# Side-chain swaps in a minibinder against a Streptomyces NUDIX hydrolase

The target is a NUDIX hydrolase from Streptomyces, or possibly one domain of it. The site spans an acidic strand, an adjoining helix and nearby loops. Every structure and outcome described here is computed rather than measured.

Target sequence: MKEHPETLPRTVFEASLPHGTAWAAVLIRDYRGRVLLLHKTGAGPRSWHLPGGHLDHGEYPVQAALRELSEEAGIAPGNRPLRLIGTDFSLPVRGWTGNRIAYFFDGGRLEVEYMDACVELSSEHDDWDLRAMTEWETLMKPPDAQRIYRLVKAADNGSVAYLHEMGEPA

Starting 78-residue binder: DEEEERKRIARRMIKRLKHLMKELAEARARLDRSDGDDDDDSAAIRAQIAKLEYSIGRIKADMIAQGFTRELLDFLAQ

Backbone model:
Amino acid sequence: MKEHPETLPRTVFEASLPHGTAWAAVLIRDYRGRVLLLHKTGAGPRSWHLPGGHLDHGEYPVQAALRELSEEAGIAPGNRPLRLIGTDFSLPVRGWTGNRIAYFFDGGRLEVEYMDACVELSSEHDDWDLRAMTEWETLMKPPDAQRIYRLVKAADNGSVAYLHEMGEPA
Amino acid sequence: DEEEERKRIARRMIKRLKHLMKELAEARARLDRSDGDDDDDSAAIRAQIAKLEYSIGRIKADMIAQGFTRELLDFLAQ
Repeated sequence: MKEHPETLPRTVFEASLPHGTAWAAVLIRDYRGRVLLLHKTGAGPRSWHLPGGHLDHGEYPVQAALRELSEEAGIAPGNRPLRLIGTDFSLPVRGWTGNRIAYFFDGGRLEVEYMDACVELSSEHDDWDLRAMTEWETLMKPPDAQRIYRLVKAADNGSVAYLHEMGEPA
Repeated sequence: DEEEERKRIARRMIKRLKHLMKELAEARARLDRSDGDDDDDSAAIRAQIAKLEYSIGRIKADMIAQGFTRELLDFLAQ
């Protein structure tokens, strides 16, 4: 048999595949349905986000979600498994080199008094708050608020939201 | 009930502001003890001070934007 056309070495083939990063976040609410968000240090006033961050090496997304919740907010959600409520896939855009894949988990409900007493921020965040989504939508960037509305619906319905990065602003 | 929730939010923001202002005072004291030394330790303290100042300013502005100006002024007058 004649030699086949050139095949790629393993390392060249792997480098030719689409690359990306993964991150995980967790939806925490109180018993009135108010949502816990954190404000990123040094960012603009509308930069409120769910607790979360990039996966460390060797982590599954649910492990990253639990670790980030503890590291960023000082909250220990216990041993109960988090339920996946959504994923969000973002294609590269100008200035970005890879895909970004987010995993969102329902962290359940916590007492307001517990969060007031126990939340402890890392240096990456300078504030936290607990508000209804009708208030958050006036305080955060509209696409970010829309995403959280979709996640809340999925959490309440027992479903999983399949999301893509939103289009251009209107 | 809505008024009680607004009071809770204002108290939370004041608690956060008080914490950051205490951290800033401590960082400034550490920088003073270094006597203007321009080594890596002093640079780290200056970077910490800059971040604290920015965060404090952002929270003050957020309190004003959310209608907590009186609470902020009362706290700052202490």

Binder helices 1 and 2 face the target strand running from D126 to R131. Each trial is compared with the incumbent, the best design so far. Target residues are labelled as such, and all others are the binder's.

## 1. D1E and I9K

D1E with I9K gives a better predicted binder, which becomes the incumbent. On helix 1, I9 has no stable contact, whereas K9 forms a salt bridge with target D129, despite lying near target R131. Loop position 1 stays out of contact, so the lysine is the likelier contributor.

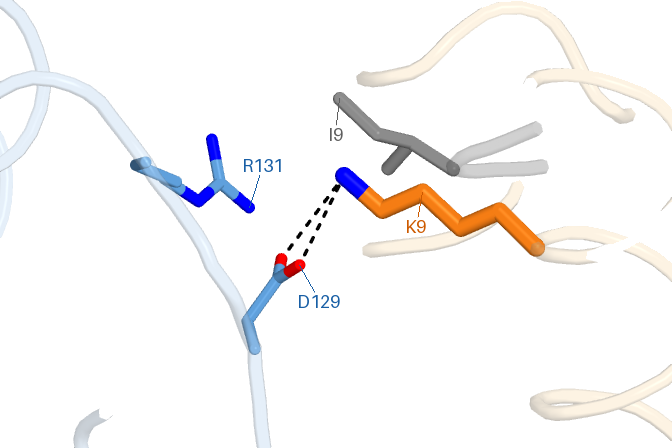
I9K beside target D129 and R131, with the old side chain gray, the new one orange and target residues blue. In every panel, a dashed line is a polar contact in that particular model; the text goes by what most predictions agree on, which may be fewer bonds.

## 2. K9Q and R12N

Set against the incumbent, the K9Q/R12N variant is far inferior in predicted binding and has no reliable pose. Both neutral amides replace helix 1 cations paired with target D129. R12 also bridges to target D116 and hydrogen-bonds to the backbone of target W128, so lost charge and reach are plausible causes.

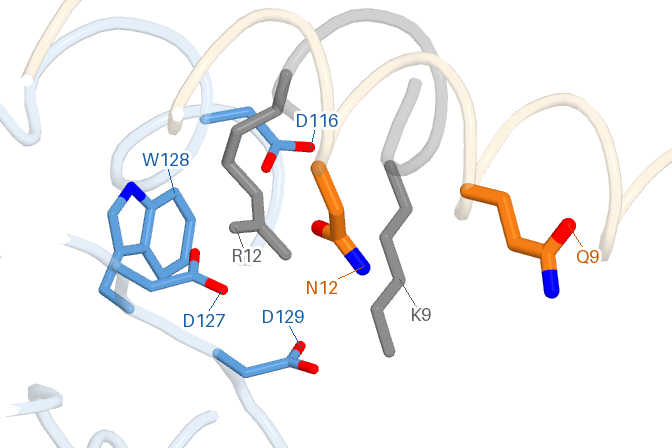
R12N and K9Q with target D116, D127, W128 and D129.

## 3. I59V and D62S

I59V with D62S, both on helix 2, is predicted to destabilize binding. The smaller valine only grazes target D126, against which isoleucine packs. Serine gives up the salt bridge to target R131, and relief from repulsion by target D127 and D129 apparently does not compensate.

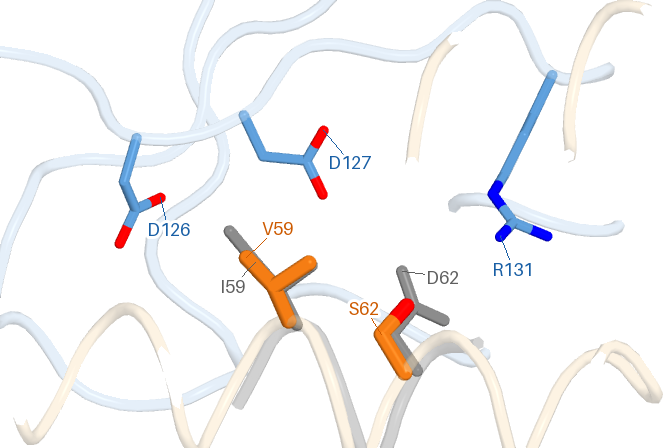
D62S and I59V with target D126, D127 and R131.

## 4. K51E and Q66R

The binding prediction for K51E with Q66R is a loss. On helix 2, E51 still rests on target G42, while R66 turns a marginal contact into a salt bridge with target D129, close to target R131. Elsewhere, D62 loses its bridge to target R131, and S55 its hydrogen bond to target G42. Either swap could be responsible.

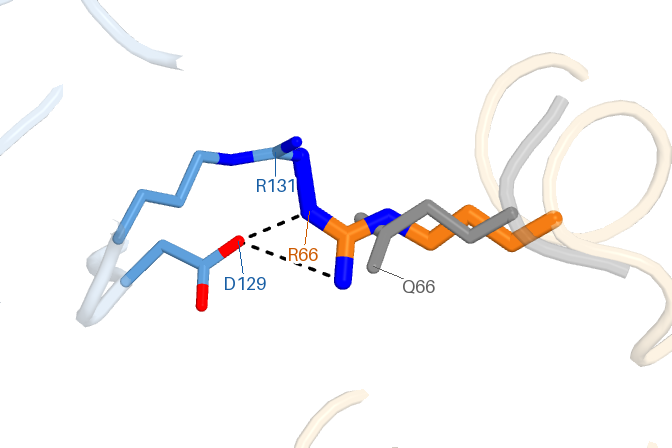
Q66R with target D129 and R131.

## 5. R16K and R58K

Much weaker binding is computed for R16K with R58K, and no dependable pose emerges. In the incumbent, R16 hydrogen-bonds to the backbone of target H125 and D126, while R58 bonds to target H39 and pairs with target D126 and D127. Lysine keeps the charge, so arginine's shape or hydrogen bonding probably matters at one position or both.

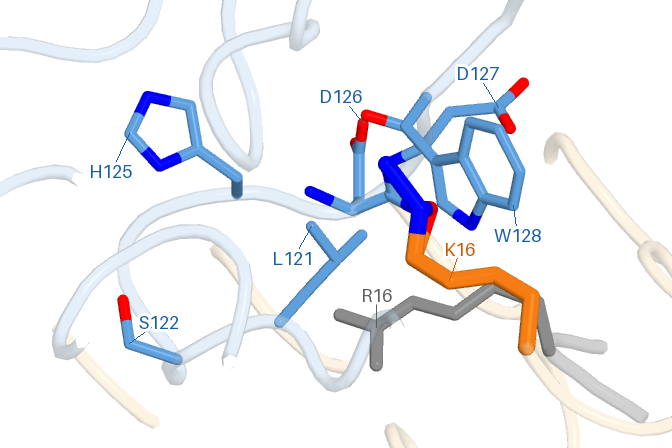
R16K with target L121, S122 and H125 through W128.

## 6. R16M, H19R and E23Q

R16M, H19R and E23Q together improve predicted engagement, and the variant becomes the incumbent. M16 packs against target D127 and W128. R19 replaces a non-contacting histidine and takes over two roles from R16, lying against target L121 and bonding to the backbone of target H125. Q23 only brushes target S123. This division of labor along helix 1 may explain the gain.

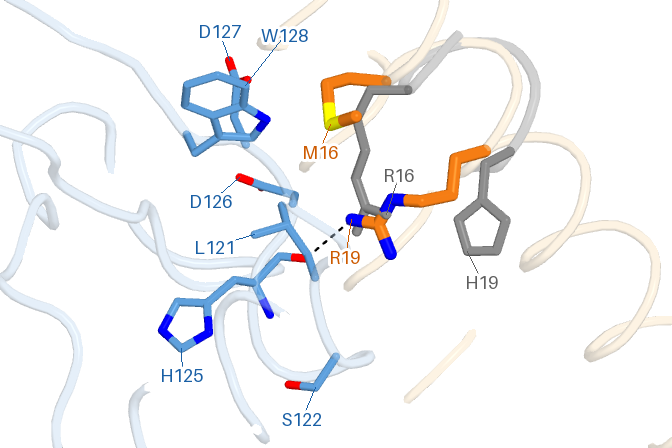
R16M and H19R with target L121, S122 and H125 through W128.

## 7. R12Y, M16L and Y54V

R12Y, M16L and Y54V yield a far worse predicted binder that cannot be placed with confidence. Tyrosine cannot reproduce the salt bridges from R12 to target D127 and D129. The other swaps reshape side chains that lie against target W128 and G42, so the cause may be shared.

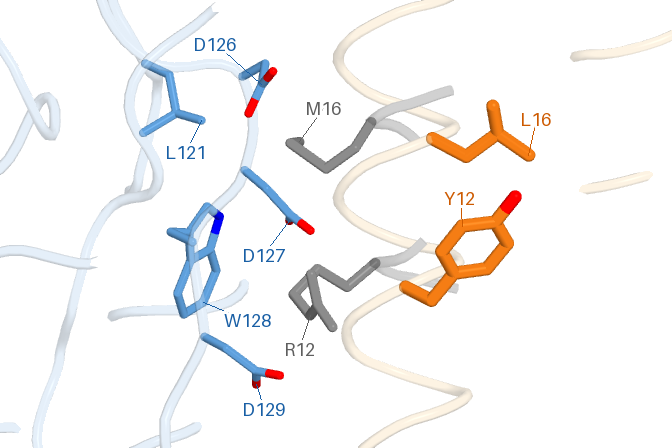
R12Y and M16L with target L121 and D126 through D129.

## 8. R12W and L20F

The R12W/L20F variant proves far inferior to the incumbent in modelled binding, with no trustworthy pose. Tryptophan offers packing surface but no charge for the target's aspartates. Phenylalanine adds bulk where helix 1 residue L20 meets target D126.

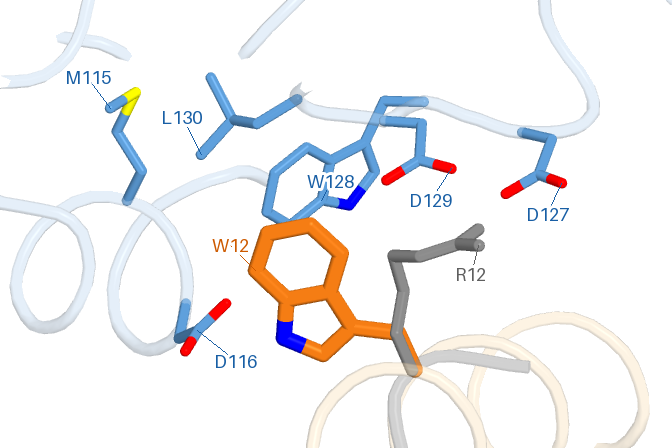
R12W, laid onto the earlier design's pose, with target M115, D116 and D127 through L130.

## 9. R8N, R12V and S55K

R8N, R12V and S55K are predicted to be strongly destabilizing for binding, leaving the pose uncertain. Besides R12, the variant gives up R8, which pairs with target D116 and packs on target V112. Lysine may also be too large where S55 hydrogen-bonds to target G42 and D126.

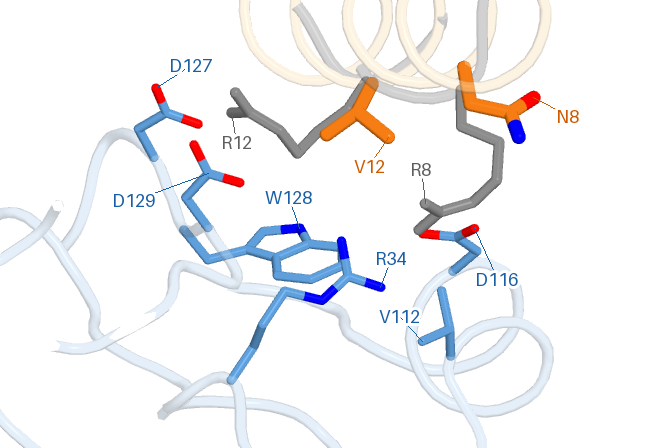
R12V and R8N, laid onto the earlier design's pose, with target R34, V112, D116 and D127 through D129.

## 10. R12F, K51N and S55N

For R12F, K51N and S55N, the prediction is a large loss of binding, without a credible pose. Phenylalanine can form neither arginine's salt bridges nor its side-chain hydrogen bond. Both asparagines alter the face that helix 2 presents to target G42.

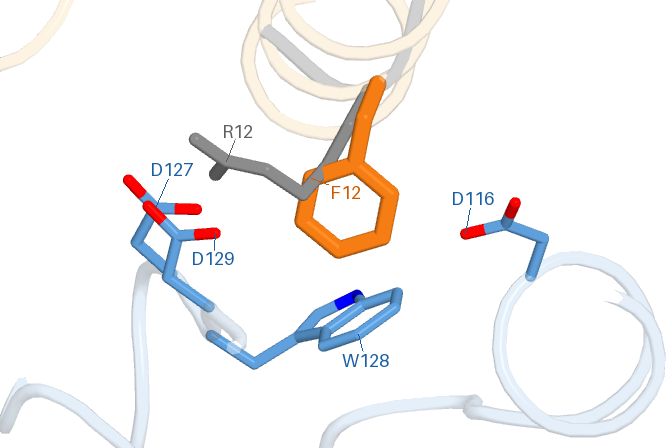
R12F, laid onto the earlier design's pose, with target D116 and D127 through D129.

## 11. E5L and I59L

Computed binding is far weaker with E5L and I59L, and no pose is well supported. Leucine removes the acid on helix 1 that pairs with target R34. I59 only skims target D127, making the lost salt bridge the more obvious explanation, although leucine's different branching could also matter.

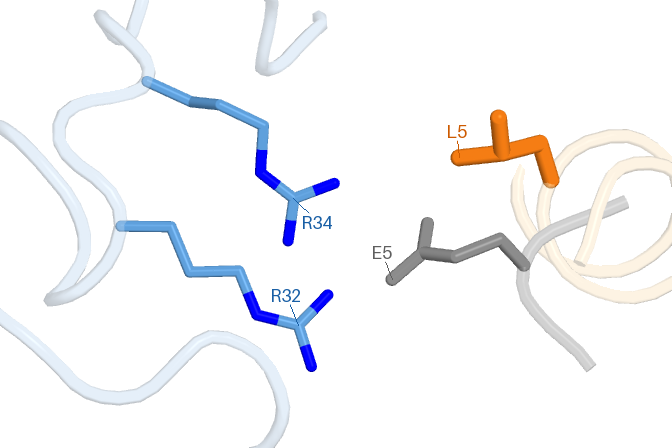
E5L with target R32 and R34.

## 12. R19M and M21Q

R19M with M21Q reduces predicted engagement relative to the incumbent. M19 still packs against target L121 but loses the hydrogen bond to the backbone of target H125. Position 21 makes no lasting contact in either form, which suggests that arginine's polar tip is useful.

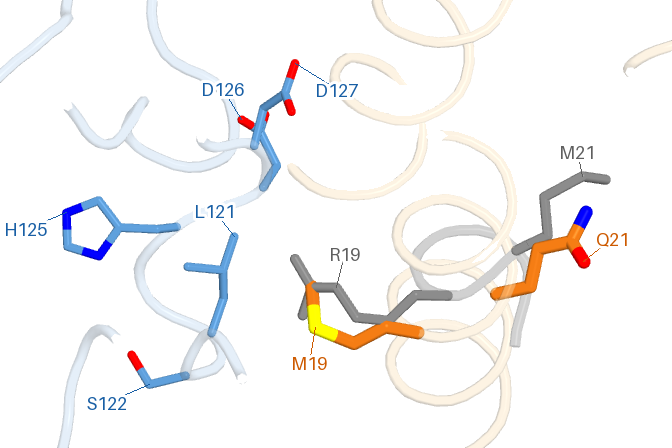
R19M and M21Q with target L121, S122 and H125 through D127.

## 13. R8I, R19K and L52N

R8I, R19K and L52N make a much worse predicted binder, whose placement is unresolved. Isoleucine cannot pair with target D116, and lysine may not reproduce the bond from R19 to target H125. L52, on helix 2, makes only a glancing contact with target T41.

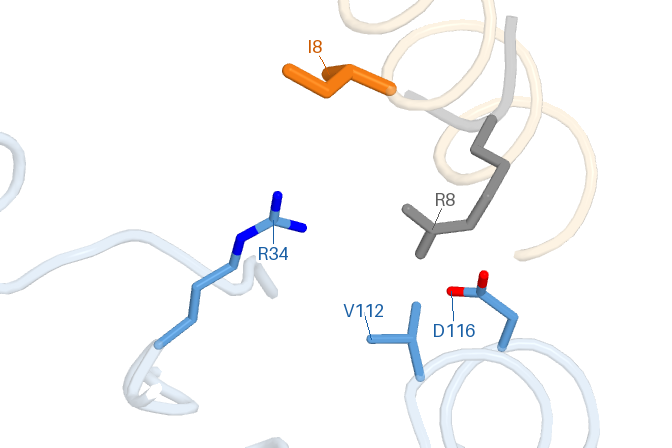
R8I with target R34, V112 and D116.

## 14. R12Y and L20N

Compared with the incumbent, R12Y/L20N is far inferior in predicted binding and lacks a reliable pose. Position 12 again loses its charge, while a polar amide replaces the leucine lying against target D126. The recurring losses implicate R12, though it is not changed alone.

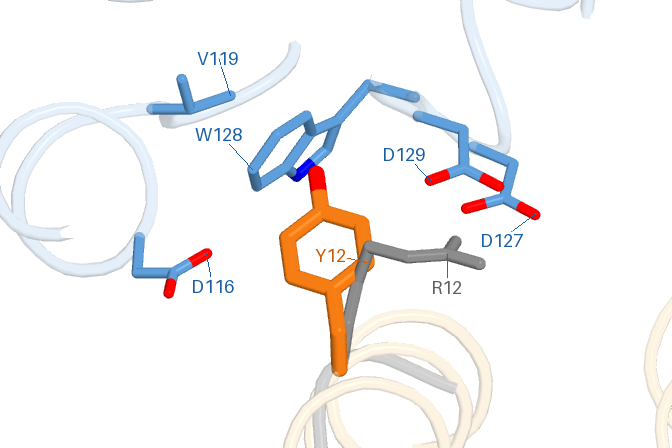
R12Y, laid onto the earlier design's pose, with target D116, V119 and D127 through D129.

## 15. Q23L, K51E and Y54D

Q23L, K51E and Y54D severely destabilize modelled binding, and no convincing pose is found. Q23 has little contact to lose, but K51 and Y54 both rest on target G42. Removing the aromatic ring and adding acids near an already acidic site are both plausible causes.

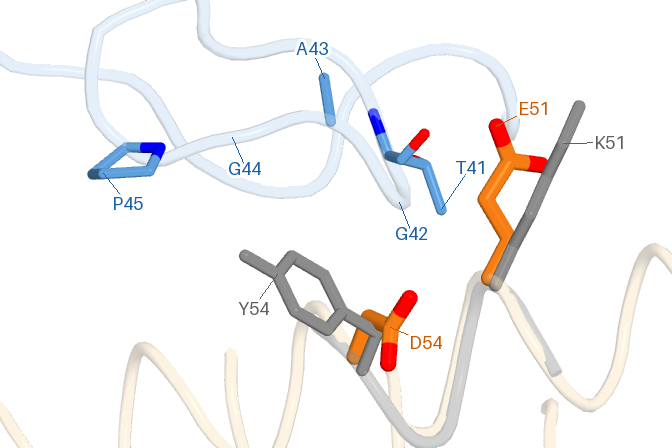
Y54D and K51E, laid onto the earlier design's pose, with target T41 through P45.

## 16. K9T, D39S and R46K

The predicted result of K9T, D39S and R46K is a large loss of binding, with the pose in doubt. Only K9 has steady contacts: a salt bridge to target D129 and a hydrogen bond to the backbone of target L130. Short, neutral threonine probably replaces neither, although loop residue D39 and helix 2 residue R46 could matter indirectly.

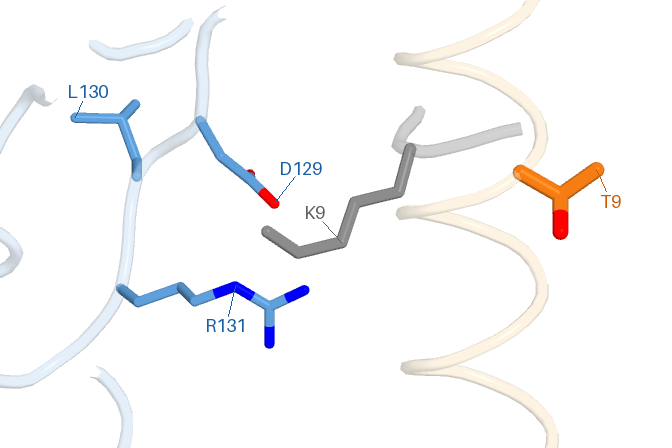
K9T with target D129, L130 and R131.

## 17. K18A and Q66R

Tighter binding is computed for K18A with Q66R, which becomes the incumbent. Position 18 on helix 1 stays out of contact, while R66 gains a salt bridge to target D129 despite nearby target R131. Unlike in trial 4, K51 is retained and D62 is paired with target R131. Arginine may therefore help in this setting, though alanine's helix preference could contribute.

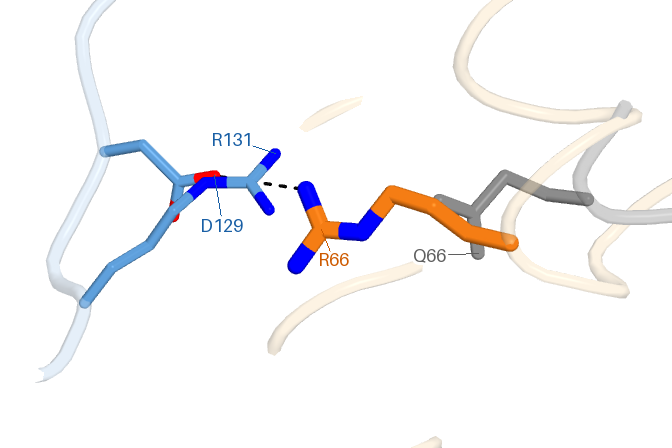
Q66R with target D129 and R131.

## What the predictions favor

The best design comes from trial 17 and carries D1E, I9K, R16M, K18A, H19R, E23Q and Q66R. Its predicted binding is far better than that of the starting design, and its interface is modelled with confidence.

Final sequence: EEEEERKRKARRMIKMLARLMKQLAEARARLDRSDGDDDDDSAAIRAQIAKLEYSIGRIKADMIARGFTRELLDFLAQ

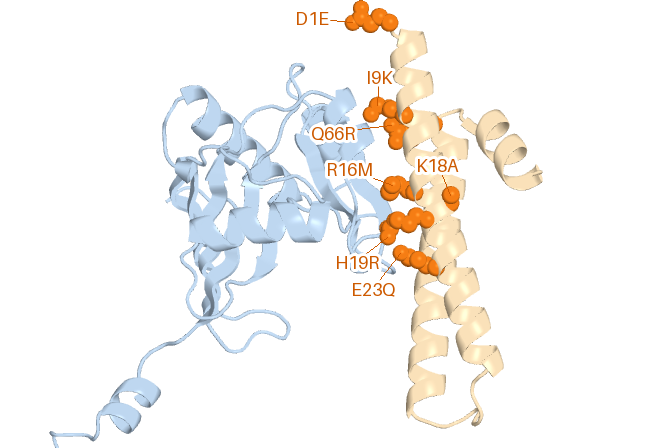
The final complex, with the target pale blue, the binder pale orange and side chains that differ from the start as orange spheres.

The predictions favor long cations facing the target's aspartates: R8 at target D116, R12 at target D127 and D129, R58 at target D126, and K9 and R66 at target D129. Acids fit opposite the target's arginines, with E5 at target R34 and D62 at target R131.

Packing and backbone hydrogen bonds complete the interface. M16 covers target L121 and W128, R19 bonds to target H125, and L20 and I59 lie against the target's acidic strand. K51, Y54 and the small, polar S55 meet target G42.

Because every trial combines swaps, these individual roles are inferences. The predictions disfavor variants that replace R12, neutralize E5, R8 or K9, exchange R19 or R58 for lysine, enlarge S55, or place acids against target G42.